# Side-chain swaps in a minibinder against an ArsR regulator

The binder covers a mostly helical surface of a bacterial ArsR-family transcriptional regulator, where hydrophobic side chains lie among charged ones.

Target sequence: MLKDYEIERLSYLFKILGDPTRIKILSILDKKELCVNDIADKLNISVSAVSHQLNNLKVAKLVKSRRDGKNIYYTLDDDHVEKLFENALEHIRHG

The 63-residue minibinder meets this surface with two helices.

Starting sequence: SRLDAAIEFLEQLIPELASNYGRLMRAARERGDPAGEALYAEWRREAVAFVERYIERYRRRKQ

Co-folded model of the target and the binder:
């Protein structure tokens, strides 16, 4: 049976992944590498809003970045995304 | 299995995403913004497709 800690962790994952803006950002980075301006253009929202979301996703290890001169490029951290999905219920079930 | 758990989690995530986009679409419709409604409908399709690609990936791995 799920413990209070496990329920809280699962709820946190649903909040991160269920957010419309966050999941949209993840979807456009699938097999693509984009800078903040490109992402903002695709989403038709401000650069600052995108930058905020990317920082949150980077802390959650769902995106990764690399520097190329003056620009910072983002892509999915596919390995960590897979680990997140594979471990969500298994972690809670001690698997 | 771990792959079964991942598929189960992602299948539960899809209706949550659809519901969240549905609320954005309703709000756009209620404020008279059909372009915004259409945008969120497209975002919903793309977000669901993204999650479905992982589900399909894991189902293939189980074969």
């Amino acid at each position: 049976m799920l413990k209070d800690y496990e329920i809280e962790r699962l709820s946190y994952l649903f909040k991160i992944l269920g957010d419309p803006t966050r999941i949209k950002i993840l979807s456009i980075l699938d097999k693509k590498e984009l800078c903040v301006n490109d992402i903002a253009d695709k989403l038709n929202i401000s650069v600052s809003a995108v930058s905020h979301q990317l920082n949150n996703l980077k802390v959650a290890k769902l995106v990764k970045s690399r520097r190329d001169g003056k620009n910072i490029y983002y892509t999915l951290d596919d390995d960590h995304v897979e680990k997140l999905f594979e471990n969500a219920l298994e972690h809670i079930r001690h698997g | 299995s771990r792959l079964d758990a991942a598929i189960e989690f992602l299948e539960q995530l899809i209706p949550e995403l659809a519901s969240n986009y549905g609320r954005l679409m309703r709000a756009a419709r209620e404020r008279g913004d059909p372009a915004g409604e259409a945008l969120y409908a497209e975002w919903r399709r793309e977000a669901v497709a993204f999650v479905e690609r992982y589900i399909e990936r894991y189902r293939r791995r189980k074969q």

All structures here are computer models, and effects on binding are predicted from them rather than measured. Each trial makes one swap in the baseline, the best binder so far.

## Trial 1: Y54W

Q: What happens when the binder's Tyr54, in helix 2, becomes tryptophan?

A: The swap is predicted to diminish binding. Tyrosine hydrogen-bonds to target Asp78 and rests against Val81, Glu82 and Phe85. Tryptophan yields no reliable pose, perhaps because its larger ring fits poorly.

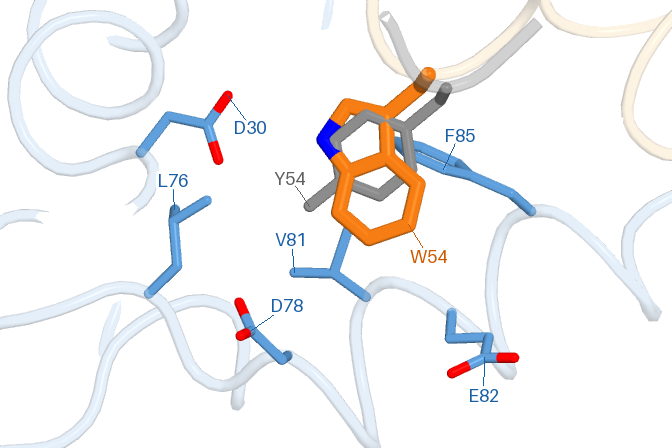
Y54W near target Asp78, Val81 and Phe85, with the old side chain gray, the new orange and target residues blue. Dashes in these pictures mark polar contacts in a single prediction; the discussion ignores those that don't recur across predictions.

## Trial 2: N20S

Q: What if serine replaces the binder's Asn20, in helix 1?

A: Predicted binding diminishes. Asparagine hydrogen-bonds to the backbone of target Gly18 and touches Pro20. The variant's placement is uncertain, but serine may be too short to reach that backbone.

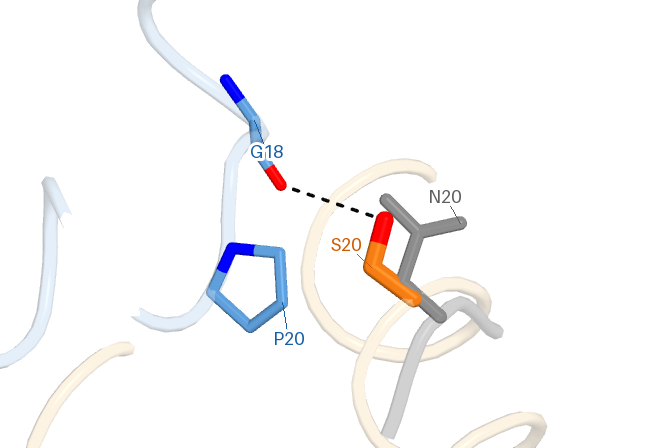
N20S beside target Gly18 and Pro20.

## Trial 3: L10E

Q: How does glutamate fare in place of the binder's Leu10, in helix 1?

A: It is predicted to diminish binding sharply. Leucine lies against target Phe85, while the variant has no dependable pose. Burying a charge against that ring is probably costly.

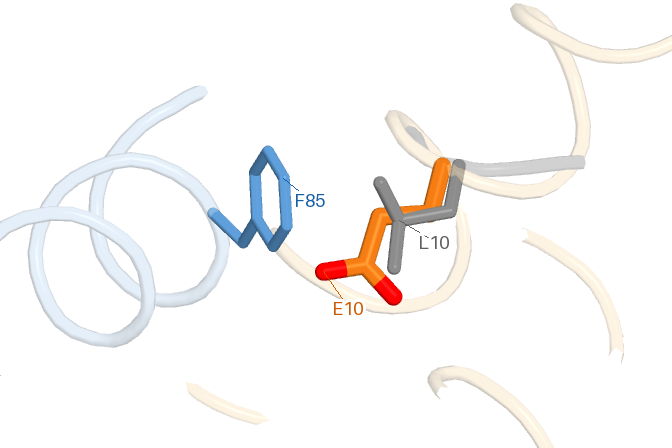
L10E, overlaid on the baseline pose, beside target Phe85.

## Trial 4: N20F

Q: What does phenylalanine do in place of the binder's Asn20?

A: It diminishes predicted binding. The ring cannot make asparagine's hydrogen bond to target Gly18, and its placement is unresolved. Together with serine, this suggests that both length and polarity matter here.

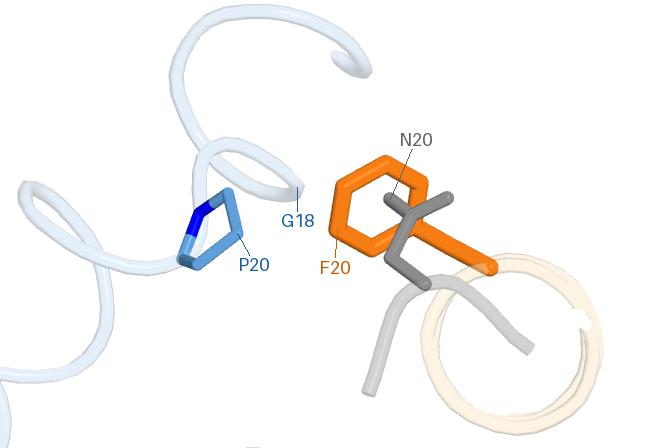
N20F beside target Gly18 and Pro20.

## Trial 5: E16V

Q: What follows when the binder's Glu16, in helix 1, becomes valine?

A: A large boost in binding is predicted, and this becomes the baseline. Glutamate only grazes target Phe14, whereas valine packs against it, probably giving the ring better nonpolar cover. Elsewhere, binder Phe9 gains contact with target Leu13, while binder Tyr54 and Arg57 lose their polar links to target Asp78.

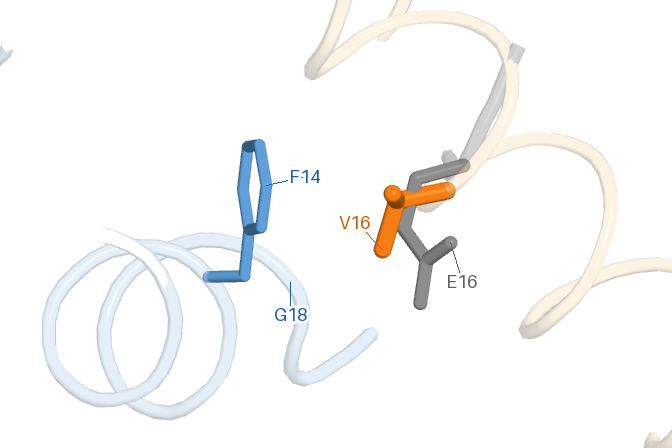
E16V beside target Phe14 and Gly18.

## Trial 6: A47P

Q: What comes of swapping the binder's Ala47, in helix 2, for proline?

A: Binding is predicted to diminish greatly. Alanine sits against target Ile23, and the variant cannot be placed with confidence. Proline lacks a backbone amide hydrogen and may distort the helix.

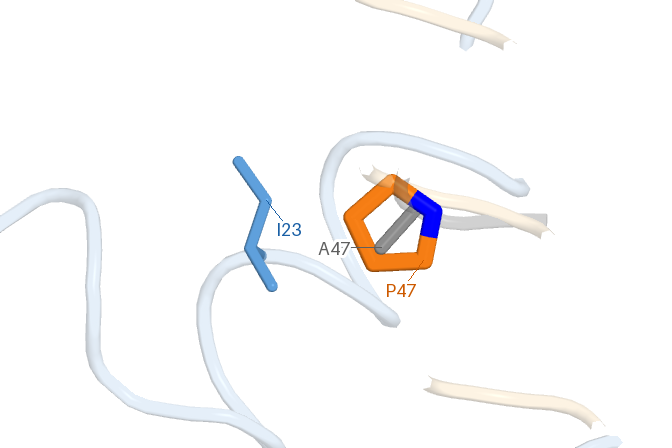
A47P, overlaid on the baseline pose, beside target Ile23.

## Trial 7: E46R

Q: What if the binder's Glu46, in helix 2, becomes arginine?

A: This is predicted to diminish binding substantially. Glutamate forms a salt bridge with target Lys24; arginine instead hydrogen-bonds to target Ser27. Binder Arg2 also loses its bridge to target Glu86. The new bond apparently cannot repay the lost charge pairing.

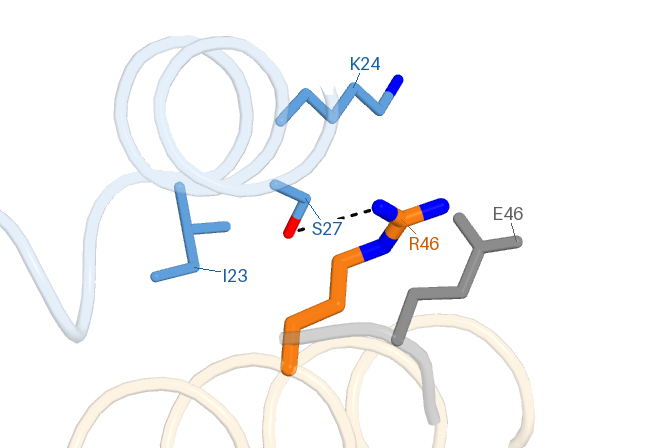
E46R near target Ile23, Lys24 and Ser27.

## Trial 8: D4E

Q: What is the effect of lengthening the binder's Asp4, in helix 1, to glutamate?

A: Modelled binding diminishes. Neither residue keeps a consistent contact with the target, so the contacts do not explain this result.

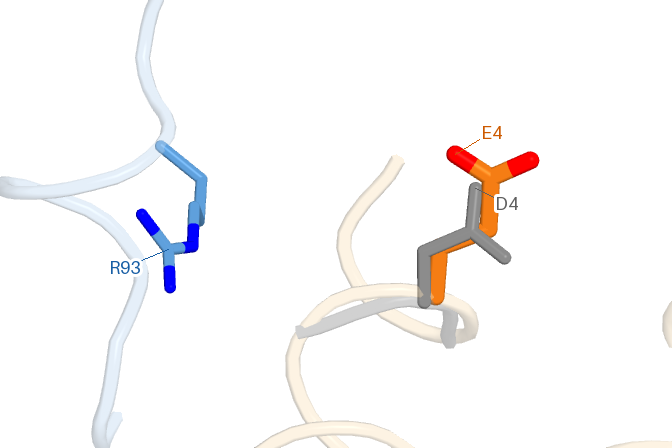
D4E shown with target Arg93.

## Trial 9: E46K

Q: How does lysine fare in place of the binder's Glu46?

A: It greatly diminishes predicted binding. Lysine cannot pair with target Lys24 as glutamate does, and no trustworthy pose emerges. Both positive replacements fare badly, suggesting that the negative charge matters.

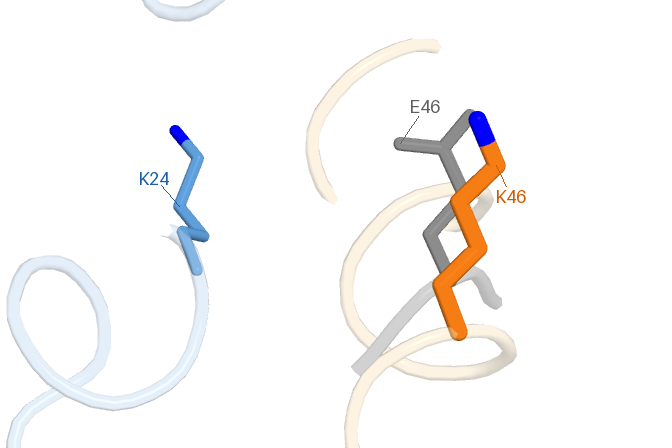
E46K beside target Lys24.

## Trial 10: W43R

Q: What happens when arginine replaces the binder's Trp43, in helix 2?

A: Binding is expected to diminish steeply. Tryptophan leans on target Lys24 and Leu43. The variant's pose is uncertain, but it plausibly suffers from losing a broad ring and bringing positive charge near that lysine.

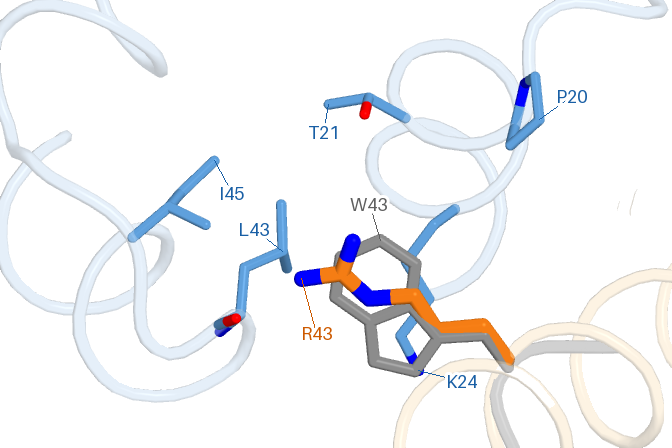
W43R, overlaid on the baseline pose, near target Lys24 and Leu43.

## Trial 11: Y54L

Q: What does leucine do in place of the binder's Tyr54?

A: It is predicted to diminish binding. In this baseline, tyrosine touches target Val81 and Phe85, while leucine makes no lasting contact. Being hydrophobic seems insufficient without the ring's reach.

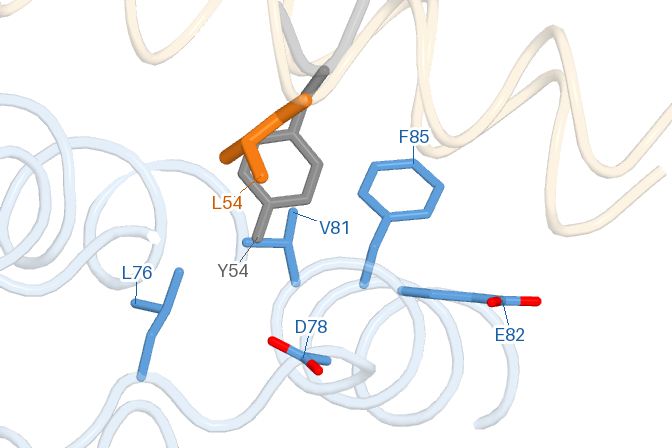
Y54L near target Val81 and Phe85.

## Trial 12: Q12S

Q: What if the binder's Gln12, in helix 1, becomes serine?

A: Predicted binding is essentially unchanged, and the baseline stays. Glutamine rests on target Phe14, which serine hardly reaches. The glutamine contact therefore seems to contribute little.

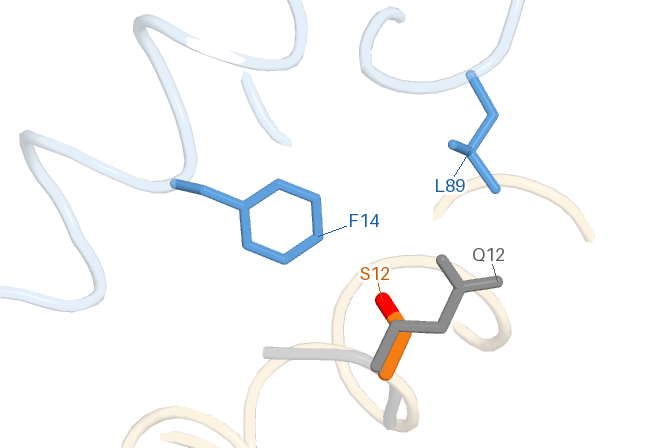
Q12S near target Phe14 and Leu89.

## Trial 13: Q12M

Q: And if the binder's Gln12 becomes methionine?

A: The swap is predicted to boost binding, and it joins E16V in the baseline. Methionine keeps the contact with target Phe14 and also reaches Leu89. A long nonpolar chain probably suits this patch better than glutamine or serine. Binder Arg57 also gains a salt bridge to target Asp30.

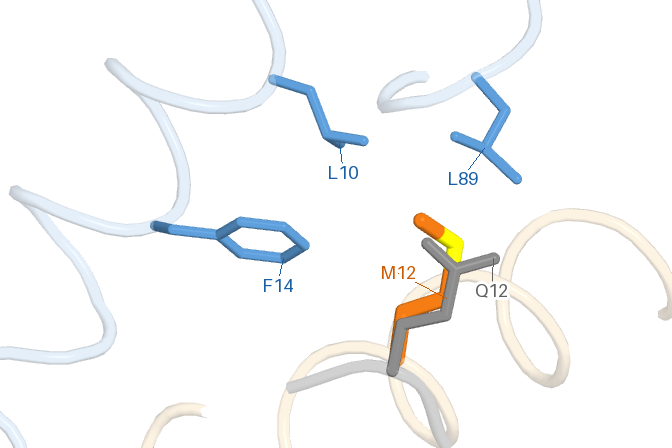
Q12M near target Leu10, Phe14 and Leu89.

## Trial 14: L13D

Q: What follows when aspartate replaces the binder's Leu13, in helix 1?

A: Computed binding diminishes sharply. Leucine nestles against target Phe14 and Leu17, whereas the variant finds no convincing pose. Aspartate would likely have to shed water there without gaining a polar partner.

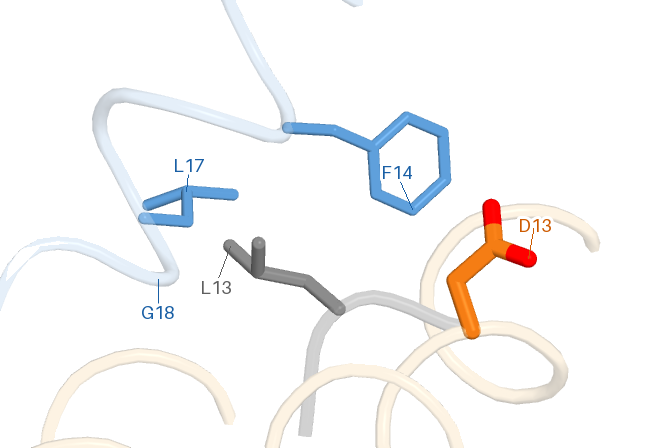
L13D near target Phe14, Leu17 and Gly18.

## Trial 15: A47I

Q: How does isoleucine fare in place of the binder's Ala47?

A: It is predicted to diminish binding greatly. Isoleucine keeps alanine's contact with target Ile23 and adds Lys24, but binder Tyr21 loses its own contact with Ile23. The extra bulk may disturb neighboring packing, so an added contact need not help.

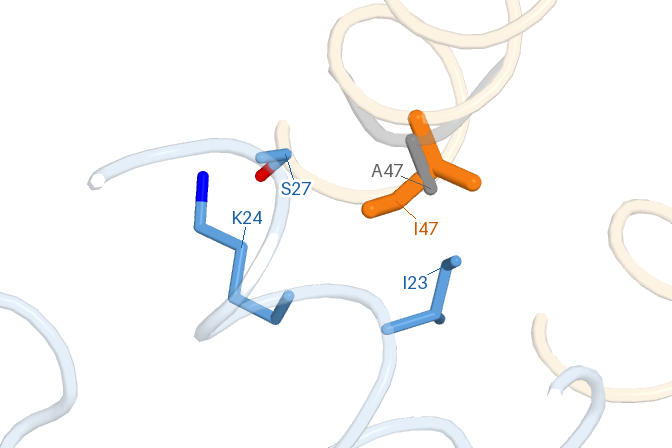
A47I near target Ile23, Lys24 and Ser27.

## Trial 16: W43S

Q: What comes of swapping the binder's Trp43 for serine?

A: Predicted binding is much diminished. Serine touches target Pro20 but gives up Lys24 and Leu43, and contacts along binder helix 1 shift. Since neutral serine and charged arginine both fare badly, the missing ring is the likely common cause.

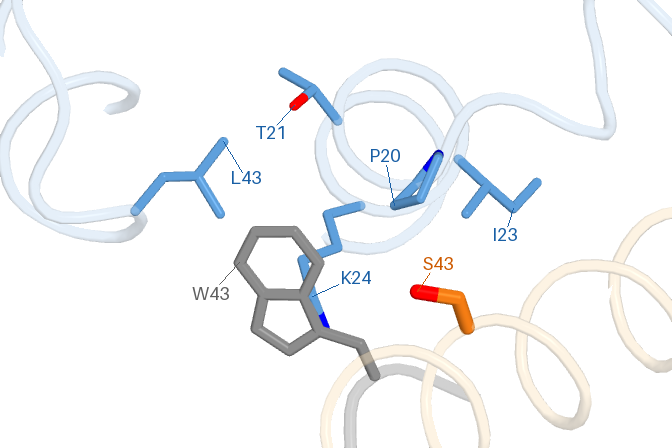
W43S near target Pro20, Lys24 and Leu43.

## Trial 17: Y54K

Q: What happens when the binder's Tyr54 becomes lysine?

A: Binding is predicted to diminish severely. Lysine trades packing against target Val81 and Phe85 for salt bridges with Asp30 and Asp78, while binder Arg57 loses its bridge to Asp30. Charge pairs appear to be a poor substitute for a well-fitted ring here.

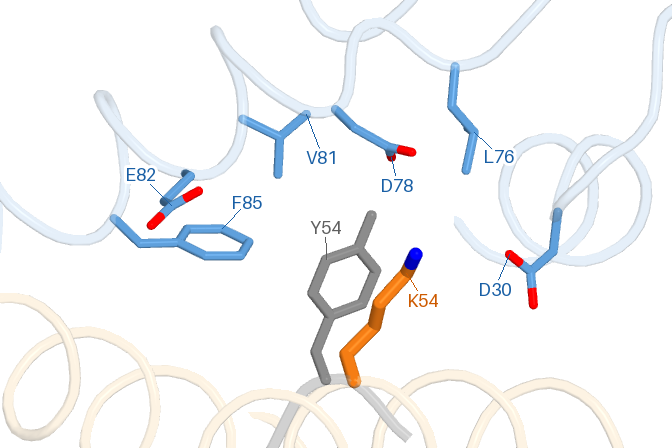
Y54K near target Asp30, Asp78, Val81 and Phe85.

## Trial 18: Y58F

Q: What if phenylalanine replaces the binder's Tyr58, in helix 2?

A: This diminishes predicted binding. Both rings touch target Phe85 and Glu86, and phenylalanine adds Glu82, but only tyrosine hydrogen-bonds to Glu86. The missing hydroxyl may be responsible, though other contacts shift too, with binder Phe9 losing target Phe85.

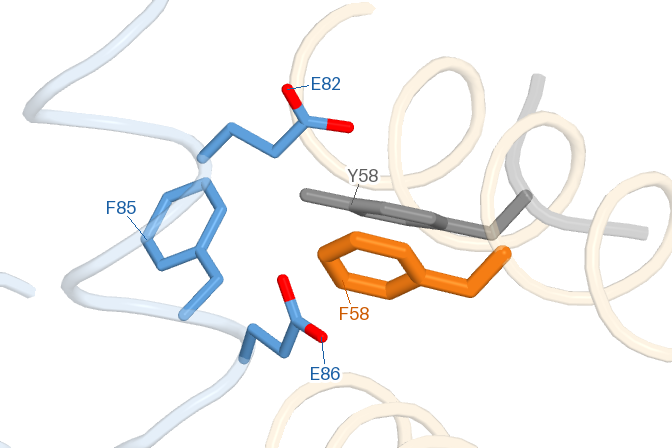
Y58F near target Glu82, Phe85 and Glu86.

## The resulting design

The best design carries E16V and Q12M. Together they are predicted to boost binding greatly over the start, with a confidently modelled interface.

Final sequence: SRLDAAIEFLEMLIPVLASNYGRLMRAARERGDPAGEALYAEWRREAVAFVERYIERYRRRKQ

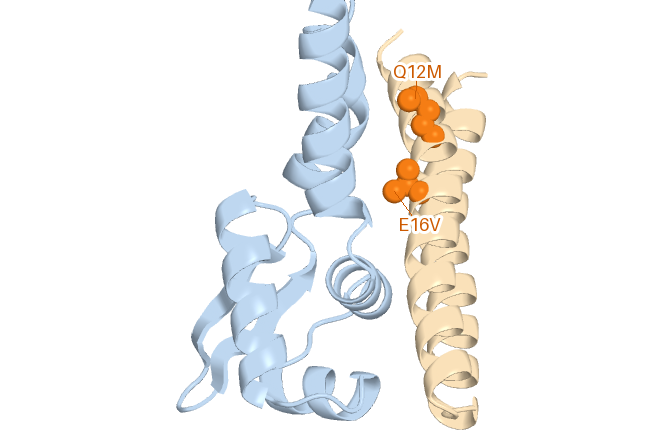
The final complex, with the target pale blue, the binder pale orange and the E16V and Q12M side chains as orange spheres.

## What this target wants

On binder helix 1, the predictions favor a nonpolar face: Phe9, Leu10, Met12, Leu13 and Val16 cover the target patch around Phe14, Leu17, Phe85 and Leu89. Asparagine is favored at binder position 20, where it reaches the target backbone.

On binder helix 2, they favor tryptophan at 43, a negative charge at 46 opposite target Lys24, a small alanine at 47, and tyrosines at 54 and 58. Binder Phe50, like Phe9, packs broadly in the models, though neither is tested by a swap.

The predictions argue against acidic residues at binder positions 10, 13 and 16, positive charge at 46, proline or bulk at 47, and giving up the rings at 43 and 54, even when new contacts appear in exchange.